A tryptophan on a loop is the landmark of this site, lying beside a helical surface where small and hydrophobic residues mix with acidic ones. The target is a DUF6869 domain-containing protein from Pseudomonadota, and the design is an 86-residue minibinder. All structures and effects on binding here are a model's predictions, plausible but unmeasured.

Target sequence: MTEQDFHAWATAYIEAQSQADHINEKHPMWWPIGKFFDLQREHPEDCWRAILAVLDLQPSEKVLGMLAAGPLEDLIEDHGEQFIERIEIEARRRSDFRSLLRGVWKSSTLEIWARVERACEAAT

Starting binder: GNRYAKTEEARQKILQYRLIKVREINDYVNSRDLSAEELQKYLNRLTRQLENVEENMPPDDPGTIQLRKEIEEYQAKVRRRIAEAQ

Predicted starting complex, target first:
């Protein structure tokens, strides 16, 4: 996927999650939400880049809450060992990422989750 | 805690999204011929989601009740498939 592809995905995700009512898989705007579900299992690097692309567009707190509860939490659950060091780096670097990470519920292994919790607290 | 649930509208939107997420797991599992090991991975995820609902959500809220009920239903289905796959 190109940088332009990630930007288009992120823009569409924000629009879809900004709808007053939740949309489902039959709605034409579903595709960016469904794409996270489809790719998170086997293309976690694309999901990581897309999460950051969404965050970079500075969406509403509502959209950030769903980004945290959905794709970021799923990435930590399924691929925590692969991404934990990057999560720690981004949480130290970016207050917006640290805030996003605080929206994630307990996930992954005890070891990975302990590191996530510490990353949430690192800049306080 | 969920830092983005500052209003009742945001809380309900995020809750409904969590319901969509667990339904997607159920749809995925039902549409695939998964190994017992893969099924156990999804059972563990559903169990963790249930634990999170119990820890983070008010127990009397209708949304909490619905989410718990659906997660428990999906757990039972996955457990049955694990037993059948062994």
């Amino acid at each position: 996927m190109t940088e332009q592809d990630f930007h288009a995905w992120a823009t569409a995700y924000i629009e879809a999650q900004s709808q007053a009512d939740h949309i489902n898989e039959k709605h034409p705007m579903w595709w960016p939400i469904g794409k996270f579900f489809d790719l998170q299992r086997e293309h976690p690097e694309d999901c990581w880049r897309a999460i950051l692309a969404v965050l970079d567009l500075q969406p509403s707190e509502k959209v950030l809450g769903m980004l945290a509860a959905g794709p970021l939490e799923d990435l930590i659950e399924d691929h925590g060992e692969q991404f934990i060091e990057r999560i720690e780096i981004e949480a130290r670097r970016r207050s917006d990422f640290r805030s996003l990470l605080r929206g994630v519920w307990k996930s992954s292994t005890l070891e990975i989750w302990a590191r996530v919790e510490r990353a949430c607290e690192a800049a306080t | 805690g969920n830092r983005y649930a500052k209003t009742e509208e945001a809380r309900q939107k995020i809750l409904q999204y969590r319901l969509i997420k667990v339904r997607e797991i159920n749809d995925y599992v039902n549409s695939r011929d998964l190994s017992a090991e893969e099924l156990q991975k999804y059972l563990n995820r559903l169990t963790r989601q249930l634990e999170n609902v119990e820890e983070n959500m008010p127990p009397d809220d209708p949304g909490t009740i619905q989410l718990r009920k659906e997660i428990e239903e999906y757990q039972a289905k996955v457990r049955r498939r694990i037993a059948e796959a062994q």

The binder's first helix lies across the target's Phe37, Met66 and Ala69, its second helix reaches Trp105 and Glu77, and its N-terminal loop rests near Gly103. Each variant is compared with the baseline, the best design so far.

G1S leaves the ranking essentially unchanged. In the binder's opening loop, Gly1 has no stable contact, and serine only grazes the target's Arg102. The starting design remains the baseline.

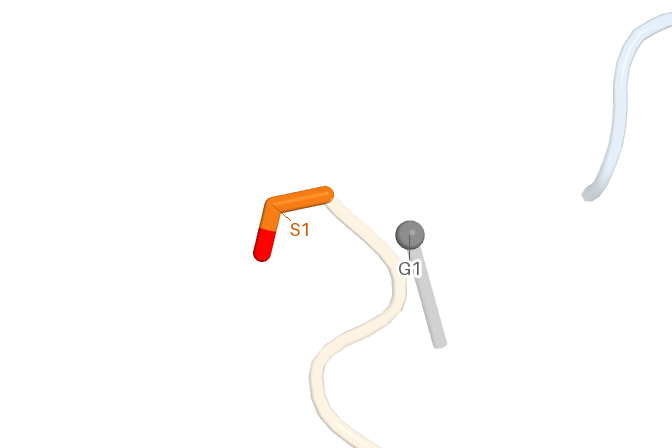
G1S, with no target residue near enough to draw; close-ups show old side chains in gray, new ones in orange and target residues in blue. Here and below, any dashes link polar atoms that lie close in one sampled model; the discussion ignores those that don't recur across predictions.

The pair N2Y and R48F underperforms in silico. Loop position 2 trades a glancing contact with the target's Gly103 for one with Trp105. On the second helix, Phe48 touches the target's Ser107 but gives up arginine's salt bridge to Glu77 and hydrogen bond to the Ser108 backbone. Losing that polar pairing is a plausible cost, though the mutations are not separated.

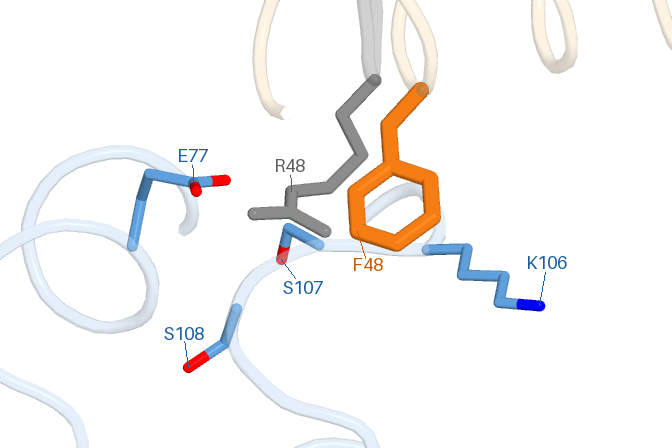
R48F beside the target's Glu77, Lys106, Ser107 and Ser108.

Y4H with N52V ranks worse. Binder Tyr4 lies against the target's Glu61, Leu64, Gly65 and Gly103; the smaller histidine hydrogen-bonds to Glu61 and the Ser99 backbone but leaves Gly103. On the second helix, Val52 still meets the target's Trp105 but cannot make asparagine's hydrogen bond to the Lys106 backbone. Either loss could matter.

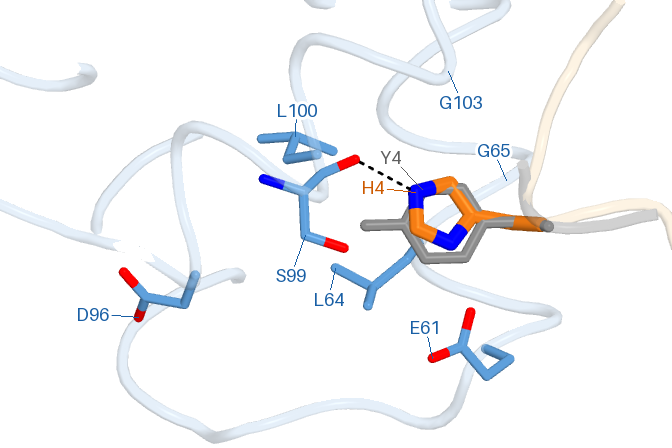
Y4H among the target's Glu61, Leu64, Gly65, Ser99 and Gly103.

Combining G1S and R3P gives a better predicted binder, and both mutations enter the baseline. Where Arg3 only brushes the target's Arg102, proline packs against it, and binder Tyr4 gains a hydrogen bond to the target's Ser99. Since G1S alone makes little difference, proline probably supplies the gain, perhaps by stiffening the loop and removing a positive charge near Arg102.

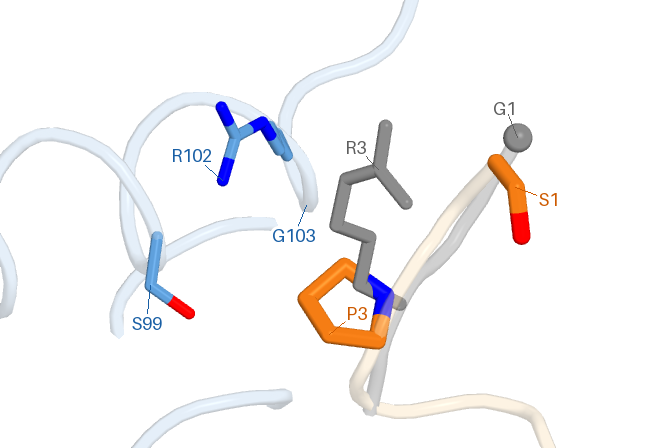
R3P and G1S near the target's Ser99, Arg102 and Gly103.

E24R ranks below this new baseline. Glu24, on the first helix, rests on the target's Phe37 and forms a salt bridge with Arg41. Arginine keeps the Phe37 contact and pairs with the target's Asp38 instead, apparently a poor substitute for pairing with Arg41.

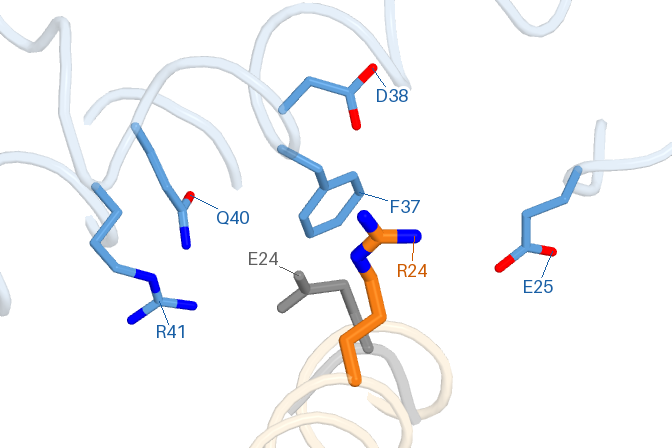
E24R with the target's Phe37, Asp38 and Arg41.

P3K is a poorer predicted binder. The flexible lysine only skims the target's Glu61, Ser99 and Arg102, and binder Tyr4 loses its hydrogen bond to Ser99. This fits the idea that a long, positive side chain is unhelpful beside Arg102.

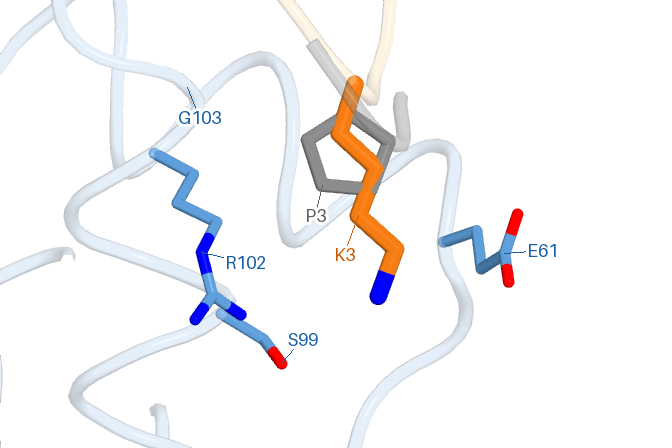
P3K near the target's Glu61, Ser99 and Arg102.

E24F also underperforms in silico. The ring packs against the target's Trp30 as well as Phe37, but the salt bridge to Arg41 disappears, as does binder Tyr42's hydrogen bond to that arginine. Extra hydrophobic contact seems not to repay those losses.

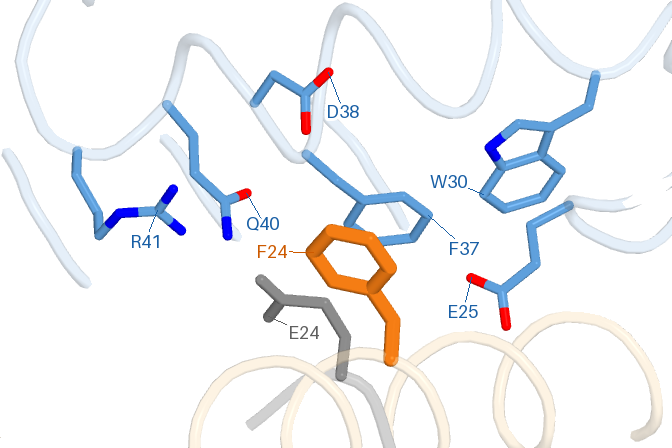
E24F beside the target's Trp30, Phe37 and Arg41.

Together, K13L and M57F rank worse. On the first helix, Leu13 contacts the target's His22, Lys62 and Met66 but lacks lysine's hydrogen bond to the Gln19 backbone. Loop position 57 touches the target's Trp105 as either residue. Binder Tyr4 also loses hydrogen bonds, so the cause is hard to place.

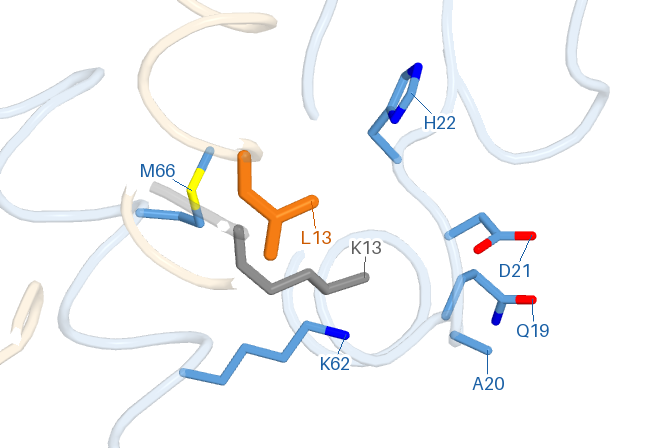
K13L among the target's Gln19, His22, Lys62 and Met66.

R48K ranks about level with the baseline and is not kept. Lysine preserves the salt bridge to the target's Glu77 and hydrogen-bonds to the Ser108 backbone, suggesting that either positive side chain serves here.

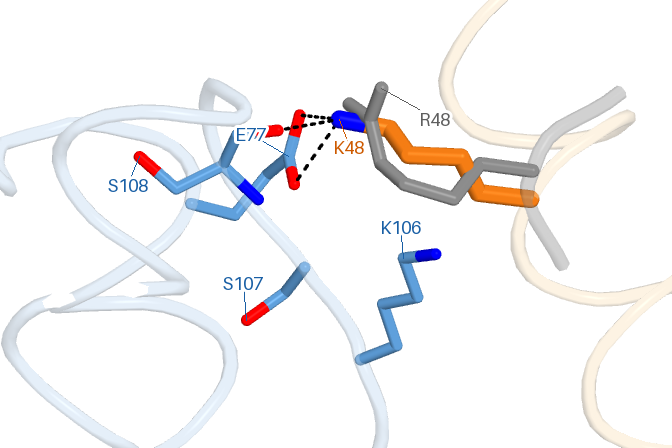
R48K with the target's Glu77, Ser107 and Ser108.

R18K outperforms the baseline in silico and is carried forward. On the first helix, lysine retains arginine's salt bridge to the target's Glu73 and its contact with Trp105, while adding a hydrogen bond to the Ala69 backbone. Binder Ile14 now reaches the target's Ala69 and Trp105, and binder Glu9 pairs with the target's Lys62. The slimmer side chain may let the helix settle more favorably.

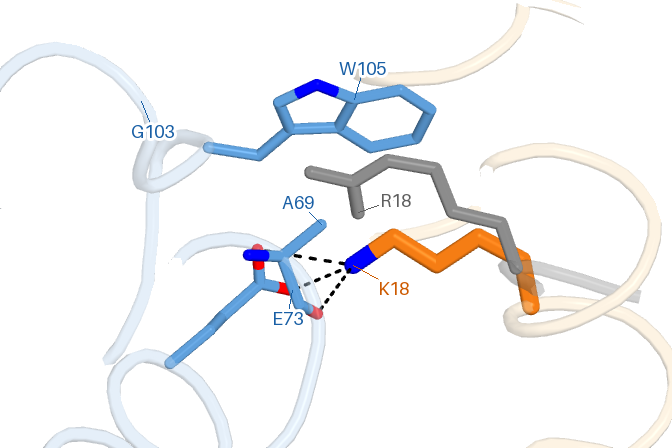
R18K beside the target's Ala69, Glu73 and Trp105.

Y4W plus E24K makes a poorer predicted binder. In the baseline, Tyr4 hydrogen-bonds to the target's Ser99 and the Leu100 backbone; the bulkier tryptophan loses this network and touches only Gly65 and Gly103. Lys24 pairs with the target's Glu25 in place of Arg41. Both changes could contribute.

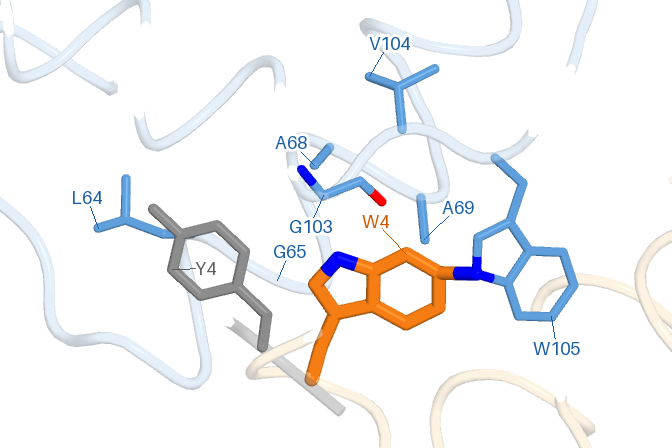
Y4W near the target's Leu64, Gly65, Gly103 and Trp105.

Y4H paired with E24Y ranks worse too. His4 hydrogen-bonds to the target's Glu61 and the Ser99 backbone but loses Leu100 and Gly103. Tyr24 hydrogen-bonds to the target's Arg41 and the Phe37 backbone, yet a neutral hydroxyl cannot form a salt bridge. Neither effect is isolated.

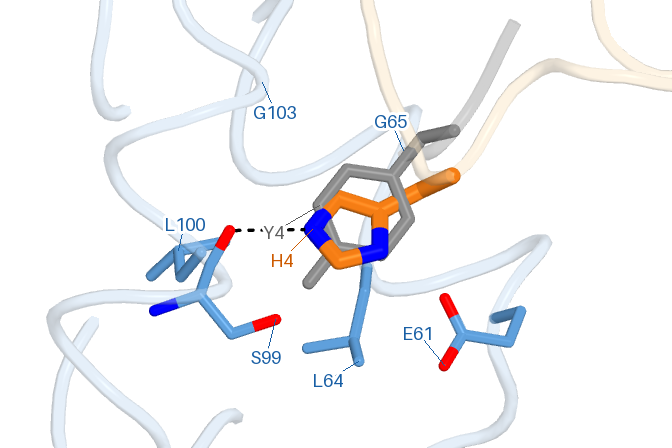
Y4H with the target's Glu61, Ser99, Leu100 and Gly103.

With R45H the ranking hardly moves, and the baseline stays. On the second helix, histidine keeps contact with the target's Glu77 but drops the salt bridges to Asp74 and Asp78. Those bridges may contribute little, although a new hydrogen bond from binder Glu24 to the target's Gln40 could compensate.

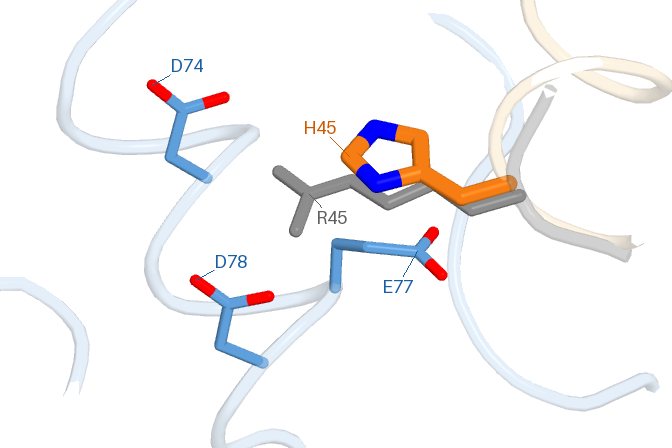
R45H facing the target's Asp74, Glu77 and Asp78.

N2L and Y28G together underperform in silico. Loop position 2 moves from the target's Gly103 to Trp105, while Gly28 gives up tyrosine's packing against Arg41. Glycine also tends to destabilize helices, so it is a reasonable, if unproven, suspect.

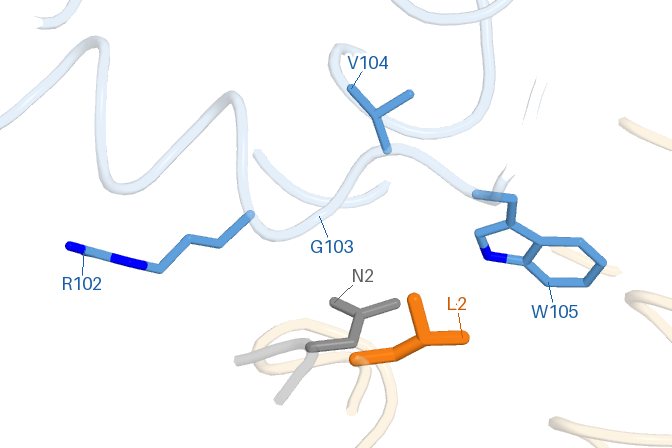
N2L near the target's Arg102, Gly103 and Trp105.

S1K with K13E yields a poorer predicted binder. Position 1 still only grazes the target's Arg102. Glu13 gains a salt bridge to the target's Lys62 and bonds to His22, but loses lysine's hydrogen bonds to the Gln17 and Gln19 backbones and its Met66 contact. Binder Glu9 also loses its bridge to Lys62, so the new charge pair may merely replace an old one.

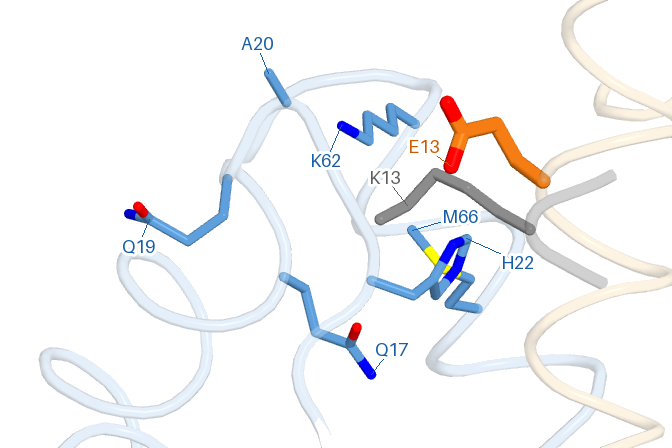
K13E among the target's Gln17, Gln19, His22, Lys62 and Met66.

P3D with V53P ranks about the same and is not adopted. Asp3 has no stable contact, and Pro53, on the second helix, meets the target's Lys106 where valine met Trp105. The binder shifts position, with its Tyr4 leaving the target's Glu61 and Leu64 and its Lys13 pairing with Glu61. Pro3 is thus dispensable in this altered arrangement, though the contacts do not clearly explain the tie.

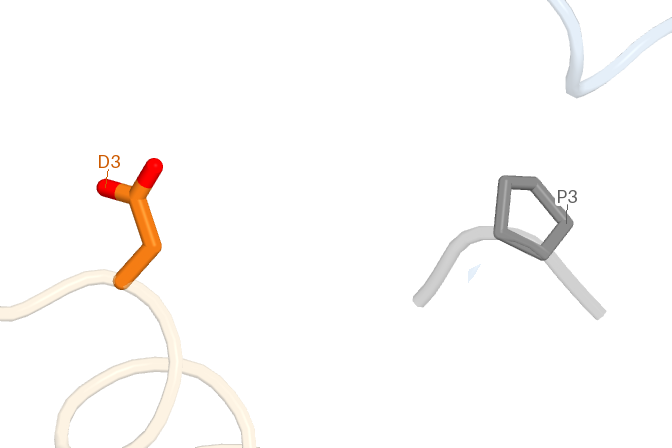
P3D, with the old binder laid onto the new pose and no target residue near enough to draw.

The best design carries G1S, R3P and R18K. It ranks far better than the start, and its interface is predicted with confidence.

Final binder: SNPYAKTEEARQKILQYKLIKVREINDYVNSRDLSAEELQKYLNRLTRQLENVEENMPPDDPGTIQLRKEIEEYQAKVRRRIAEAQ

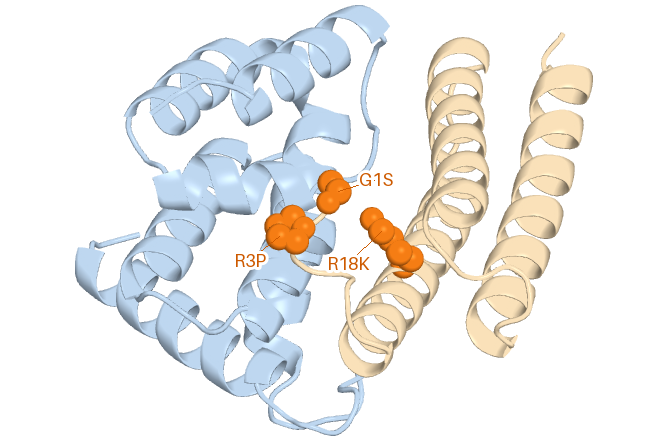
The final complex, with the target pale blue, the binder pale orange and side chains that differ from the start as orange spheres.

The predictions favor a binder that combines hydrophobic packing with well-placed charges. Binder Tyr17 and Ile20 cover the target's Phe37, while binder Ile14, Val53 and Met57 gather around the target's Trp105, though these contacts are not tested individually. The clearest preferences are for binder Lys18, which pairs with the target's Glu73 and bonds to the Ala69 backbone, and binder Glu24, opposite the target's Arg41. Proline is favored over arginine or lysine at binder position 3, beside the target's Arg102.

Evidence from paired mutations, and therefore less certain, supports keeping binder Tyr4 near the target's Ser99 and Leu100, along with binder Lys13, Tyr28 and Asn52. Binder position 48 accepts arginine or lysine opposite the target's Glu77, and positions 1 and 45 tolerate some change. The models argue against positive or aromatic residues at binder position 24, and against giving up established polar contacts for hydrophobic bulk.